A tryptophan on a short helix marks the site addressed here on a KTSC domain-containing protein from Betaproteobacteria. Around it lie a glycine-rich loop, hydrophobic strand residues and an acidic stretch. The binder is an antibody Fv. All structures and outcomes below come from computation, not measurement.

Target: MEMRPMNGGNLKAAGYDERTRKLVIELTSGTFEYSGVSPEIWRRLASATSPWSYFRDNVDEEFVAKRVR

Starting design: VH: QVQLVQSGAEVKKPGSSVKVSCKASGYTFTRNEYHWVRQAPGQGLEWIGVIYAFDDKIAYNQKFKGRATITADKSTSTAYMELSSLRSEDTAVYYCARDDWYSAGALGAIDVWGQGTLVTVSS VL: QIQLTQSPSSLSASVGDRVTITCSASSSSNSFYWYQQKPGKAPKAWIYKASNLASGVPSRFSGSGSGTDYTLTISSLQPEDFATYYCQQKKKSTVTFGGGTKVEIK

Numbering runs sequentially along each chain. Binder residues are labelled heavy or light, and unlabelled residues are the target's.

## Trial 1: light 30 and 93

Light N30K in CDR-L1 is paired with light S93N in CDR-L3. The old asparagine rests on E61 and hydrogen-bonds to the E61 and F63 backbones, while the serine hydrogen-bonds to D57.

Predicted binding after these edits improves, and both are carried forward. Light K30 keeps the backbone bond with E61 and lies along E61, E62, F63 and V64, and light K91 gains a salt bridge to E62. Light N93 only grazes D57, so the long lysine beside an acidic stretch is the likelier contributor, though it is not tested alone.

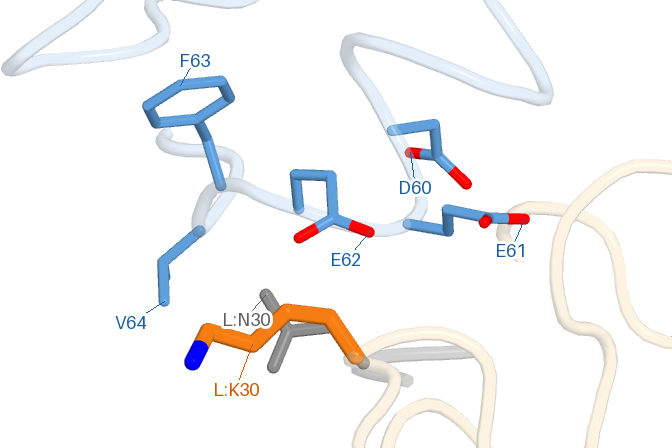
Light N30K, with the old side chain gray, the new one orange, and target residues D60 to V64 blue. These views use one predicted model apiece and draw its polar contacts as dashes; some don't hold up in repeat predictions, and the text doesn't count them.

## Trial 2: heavy 54 and 107, light 29

The edits are heavy F54R, heavy L107F and light S29Y. Heavy F54 in CDR-H2 covers N7, G8 and G9, heavy L107 in CDR-H3 leans on F32, and light S29 brushes E61.

For this variant, predicted affinity relative to the running best falls sharply. No reliable pose emerges, so contacts cannot explain the loss or assign it to one edit.

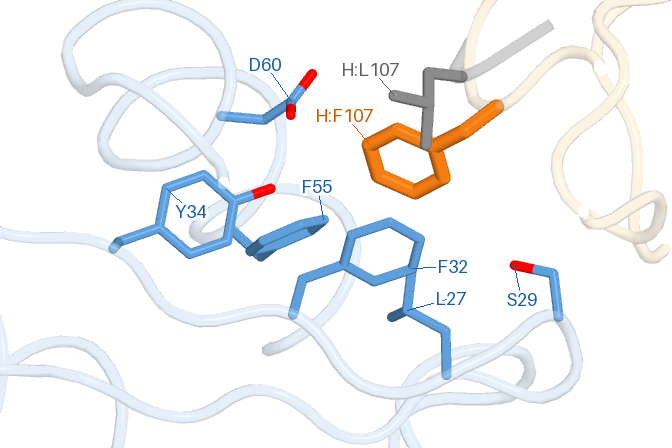
Heavy L107F with target residues including L27, F32, Y34 and F55.

## Trial 3: heavy 101

Heavy W101L changes a CDR-H3 tryptophan that sits among L27, W52, F55, R56 and D60 and bonds to S29 through its backbone.

Benchmarked against the running best, the variant ranks lower for predicted binding. Leucine retains only the backbone bond, and packing also lapses at T28, F32 and R56 elsewhere in the binder. Hydrophobicity alone seems insufficient: the broad indole probably spans a surface that leucine cannot.

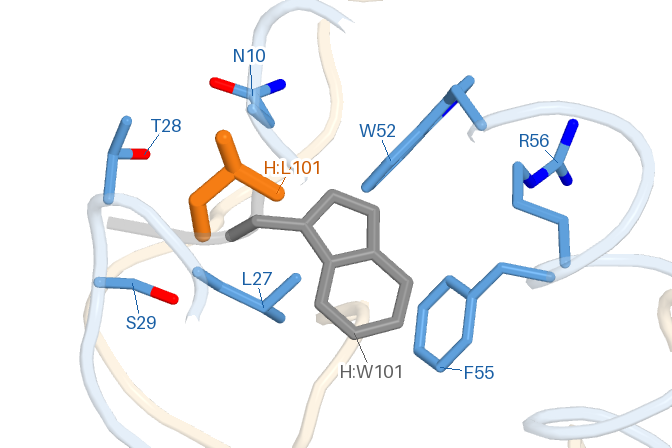
Heavy W101L with target residues including L27, S29, W52, F55 and R56.

## Trial 4: heavy 52 and 101, light 33

Heavy Y52L, heavy W101E and light Y33N each replace an aromatic residue. Heavy Y52 lies against W52, heavy W101 occupies the patch around L27 and F55, and light Y33 skims D60.

The predicted outcome is a greatly destabilized complex, with no dependable pose. Placing a carboxylate in a largely hydrophobic patch near D60 is a plausible cost, but the edits cannot be separated.

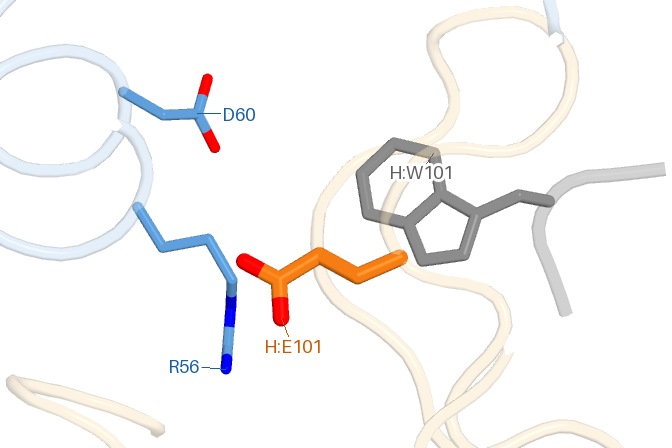
Heavy W101E with target R56 and D60, the old binder laid onto the new pose.

## Trial 5: heavy 102, light 31 and 93

This trial combines heavy Y102T, light S31A and light N93S. Heavy Y102 contacts T28, light S31 contacts E61, and light N93 hardly reaches D57.

Modelled binding improves, and all three edits enter the running best. The restored light S93 regains its backbone bond to D57, while heavy T102 and light A31 make only glancing contact. Light K90 loses its packing on R56 and its salt bridges to D57 and E61. The recovered bond may help, but the contacts do not fully explain the gain.

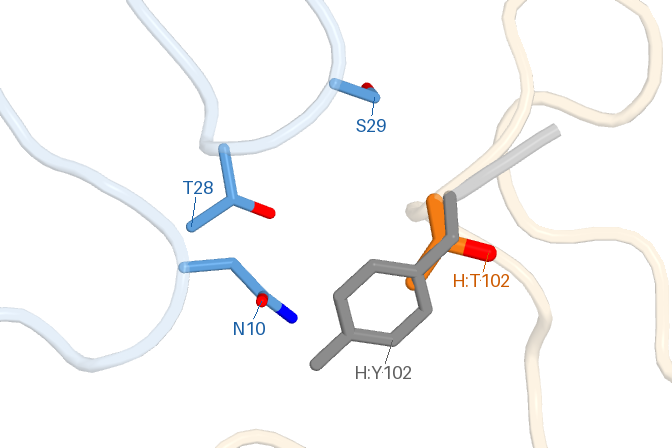
Heavy Y102T with target N10, T28 and S29.

## Trial 6: heavy 99 and 101, light 93

The edits are heavy D99K, heavy W101Y and light S93Y. Beforehand, heavy D99 forms a salt bridge with R56, heavy W101 reaches across its patch to N10, and light S93 bonds to D57.

Expected affinity falls relative to the running best. Heavy K99 pairs with D60 and light Y93 bonds to D57, but heavy Y101 keeps only W52 and the S29 bond. Heavy D55 takes over the R56 salt bridge from heavy E33, which also leaves W52. The smaller ring and the rearranged charges may both contribute.

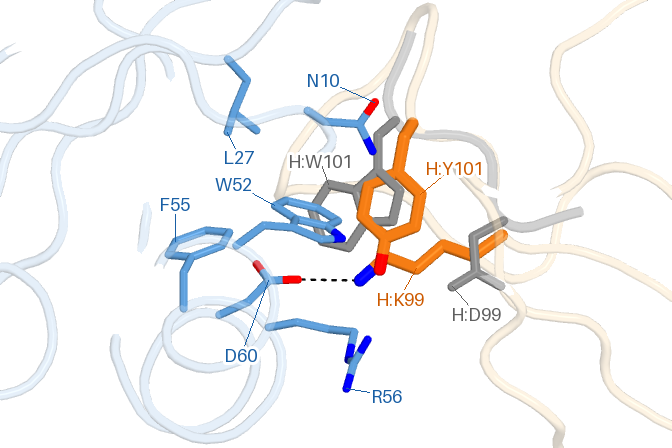
Heavy W101Y and heavy D99K with target residues including W52, F55, R56 and D60.

## Trial 7: heavy 55 and 104

Heavy D55T alters a CDR-H2 residue that hydrogen-bonds to S50, and heavy A104L enlarges a CDR-H3 residue at the fringe of R67.

Against the running best, this variant ranks lower for computed binding. The threonine merely brushes S50, and the leucine finds no lasting partner. Giving up a hydrogen bond while adding unused hydrophobic surface could account for the drop.

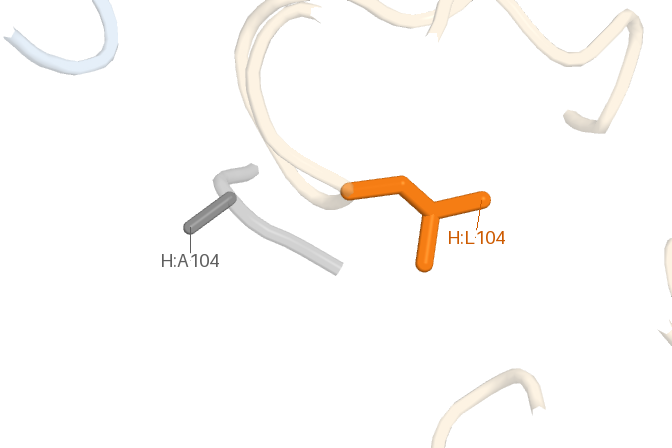
Heavy A104L, the old binder laid onto the new pose, with no target residue near enough to draw.

## Trial 8: heavy 107

Heavy L107F is now made alone. The old leucine rests against F32, on a target strand.

The edit is predicted to stabilize the complex and is carried forward. Phenylalanine reaches L27 and A65 as well as F32, suggesting that the larger ring fills this hydrophobic surface better. Heavy Y52 gains hydrogen bonds to the G8 and N10 backbones, and heavy R31 moves from N10 to T28. The loss in trial 2 therefore probably arises from the accompanying edits or their combination.

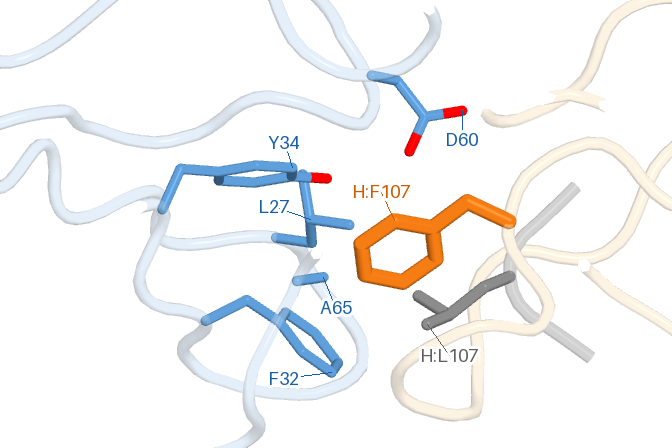
Heavy L107F with target L27, F32, Y34, D60 and A65.

## Trial 9: light 91

Light K91R exchanges one positive side chain for another in CDR-L3, where the lysine has only marginal contact with E61 and E62.

Predicted binding remains comparable, and the running best keeps lysine. Arginine just grazes E61, so the position seems too peripheral for the shape of the charged group to matter.

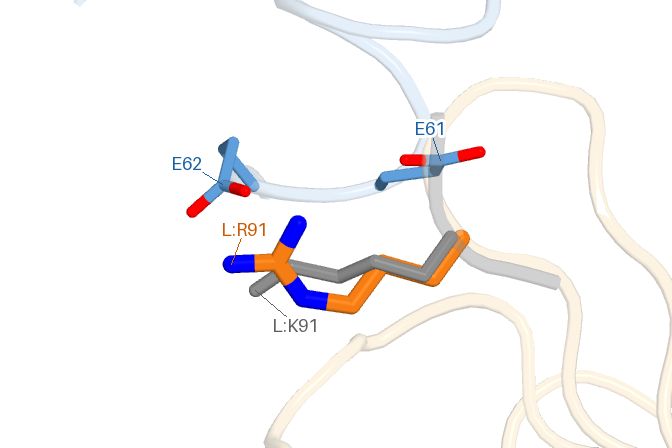
Light K91R with target E61 and E62.

## Trial 10: light 93

Light S93R replaces a serine that hydrogen-bonds to R56 and D57 and also holds D57 through its backbone.

For this variant, modelled affinity falls below that of the running best. The bonds disappear, and the new arginine sits close to R56. Charge repulsion and the loss of a compact polar partner are the likely causes.

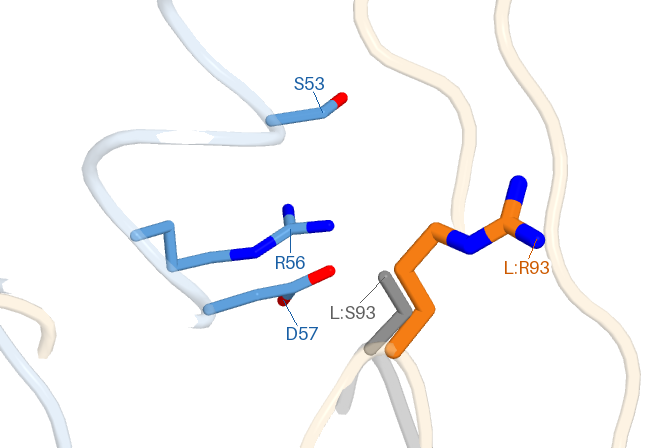
Light S93R with target S53, R56 and D57.

## Trial 11: heavy 52, 54 and 102

Heavy Y52F, heavy F54S and heavy T102W come together. The tyrosine bonds to the G8 and N10 backbones and touches G8 and W52, the phenylalanine covers N7 to G9, and the threonine meets S29.

The variant ranks far below the running best for predicted binding. Heavy F52, lacking the hydroxyl, lies against R56 instead, and heavy S54 has no steady contact. Heavy W102 reaches T28, while heavy F107 loses L27. Releasing the glycine-rich loop is a plausible explanation, though no edit is isolated.

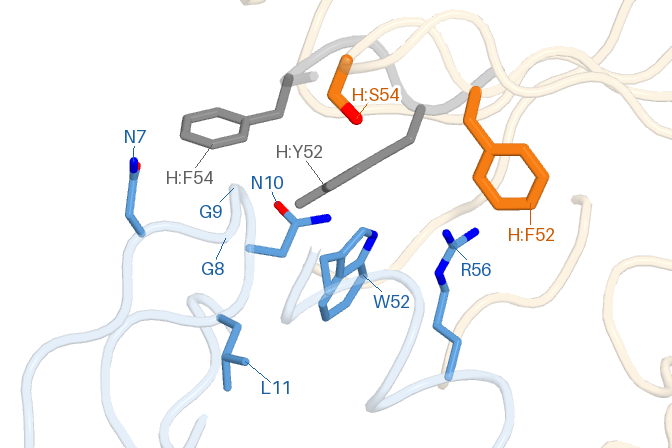
Heavy Y52F and heavy F54S with target N7 to L11, W52 and R56.

## Trial 12: heavy 54 and 99, light 93

The edits are heavy F54W, heavy D99N and light S93T. Heavy F54 lies over N7 to G9, heavy D99 now only skims W52, and light S93 bonds to R56 and D57.

In the computed outcome, the complex is strongly destabilized. Heavy W54 touches G8, G9, W52 and R56 and bonds to S53, but heavy Y52 loses its loop bonds and heavy E33 its bond to W52. Heavy N99 and light T93 scarcely engage. The bulkier ring may gain its contacts at its neighbours' expense, and the lost serine bonds may add to the cost.

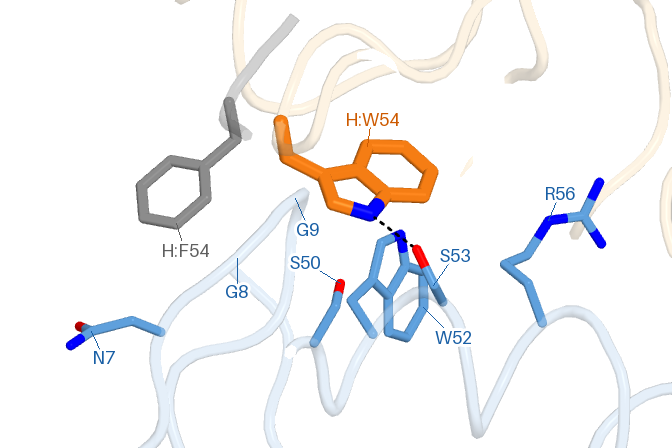
Heavy F54W with target residues including G8, G9, W52, S53 and R56.

## Trial 13: heavy 31 and 54, light 29

Heavy R31K in CDR-H1 joins heavy F54N and light S29I. The old residues respectively rest on T28, cover N7 to G9 and brush E61.

Predicted binding deteriorates greatly, and the pose shifts. Heavy K31 and heavy N54 both bond to N10, the latter also touching W52, while light I29 has no stable contact. Heavy Y52 gives up its loop bonds and moves to S53 and D57. A flat ring at heavy 54 may be what keeps CDR-H2 in register.

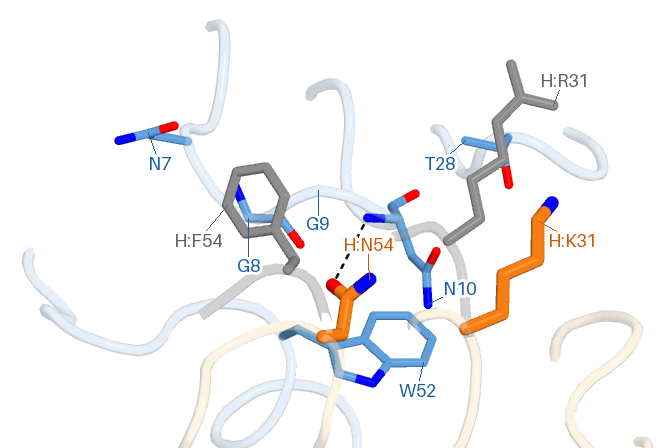
Heavy F54N and heavy R31K with target N7 to N10, T28 and W52.

## Trial 14: heavy 33, 104 and 107

This trial makes heavy E33D, heavy A104P and heavy F107R. The glutamate hydrogen-bonds to W52 and pairs with R56, the alanine has no regular partner, and the phenylalanine covers L27, F32 and A65.

Expected affinity falls steeply from the running best. Heavy D33 keeps only the salt bridge, and heavy P104 grazes S29 and R67. Heavy R107 retains F32 and pairs with D60 but gives up L27 and A65, and heavy Y52 loses its loop bonds. The new salt bridge apparently cannot repay these losses.

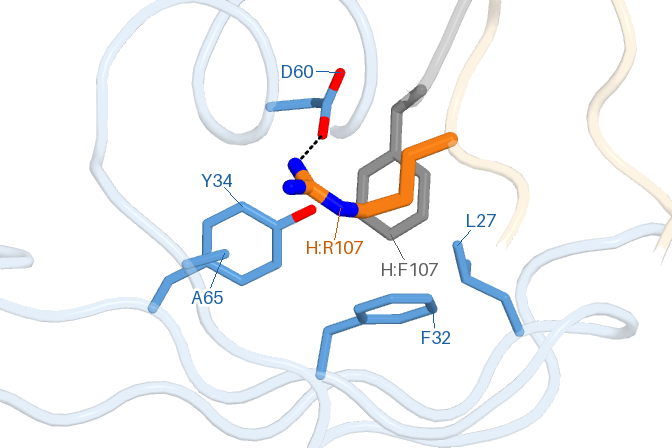
Heavy F107R with target L27, F32, Y34, D60 and A65.

## Trial 15: heavy 52, light 93

Heavy Y52V is paired with light S93Y. The old tyrosine links G8, N10 and W52, and the serine bonds to R56 and D57.

Benchmarked against the running best, the variant ranks much lower for modelled binding. Light Y93 bonds to S53 and lies against S53, R56 and D57, but heavy V52 makes no lasting contact and heavy F107 loses A65. Valine is probably too short to reach the loop, though either edit could contribute.

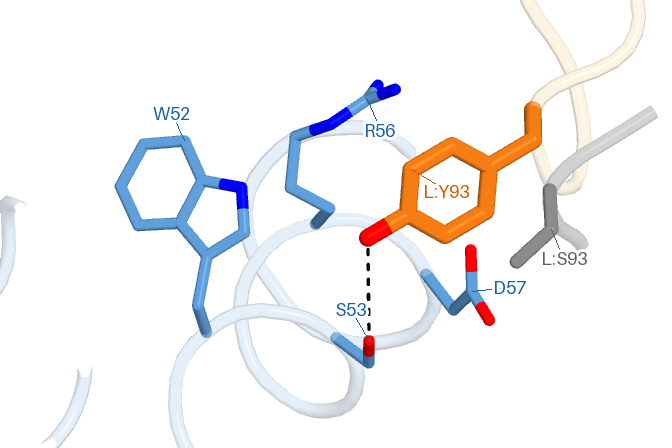
Light S93Y with target W52, S53, R56 and D57.

## Trial 16: heavy 31 and 55

Heavy R31K and heavy D55T change an arginine that rests on T28 and an aspartate that now only brushes S50.

The pair is predicted to destabilize the complex. Heavy K31 turns to G9 and bonds to its backbone, heavy T55 has no steady partner, and heavy Y52 loses its bond to G8. The lysine may disturb the tyrosine's hold on the loop, but heavy D55T also features in the loss in trial 7.

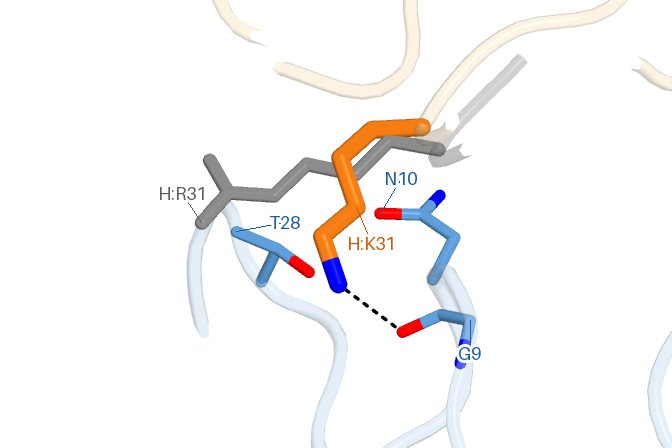
Heavy R31K with target G9, N10 and T28.

## The final design

The overall best is the design from trial 8, which ranks far above the start for predicted binding and has a confidently modelled interface. It carries heavy Y102T, heavy L107F, light N30K and light S31A, with light 93 back at serine.

Final design: VH: QVQLVQSGAEVKKPGSSVKVSCKASGYTFTRNEYHWVRQAPGQGLEWIGVIYAFDDKIAYNQKFKGRATITADKSTSTAYMELSSLRSEDTAVYYCARDDWTSAGAFGAIDVWGQGTLVTVSS VL: QIQLTQSPSSLSASVGDRVTITCSASSSSKAFYWYQQKPGKAPKAWIYKASNLASGVPSRFSGSGSGTDYTLTISSLQPEDFATYYCQQKKKSTVTFGGGTKVEIK

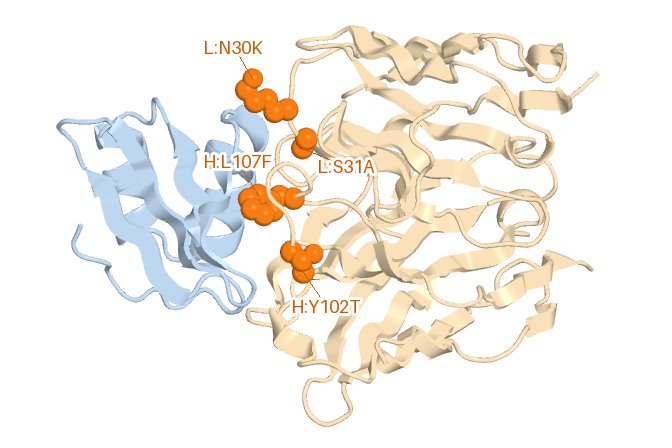
The whole final complex, with the target pale blue, the binder pale orange and side chains that differ from the start as orange spheres.

The predictions favor large aromatics in CDR-H3: tryptophan at heavy 101 against L27, W52 and F55, and phenylalanine at heavy 107 against L27, F32 and A65. At light 93 they favor a small hydrogen-bonding serine beside R56 and D57. Single edits support each of these choices.

With less certainty, combined edits point to tyrosine at heavy 52 and phenylalanine at heavy 54 for the glycine-rich loop, glutamate at heavy 33 for W52 and R56, and lysine at light 30 along E61 to V64. Light K49 and light K92, never varied, also engage the acidic stretch.

The predictions argue against shrinking the heavy-chain aromatics at the interface, placing charges in the hydrophobic patch, putting arginine at light 93 next to R56, and accepting new contacts that cost heavy Y52 its bonds to the target backbone.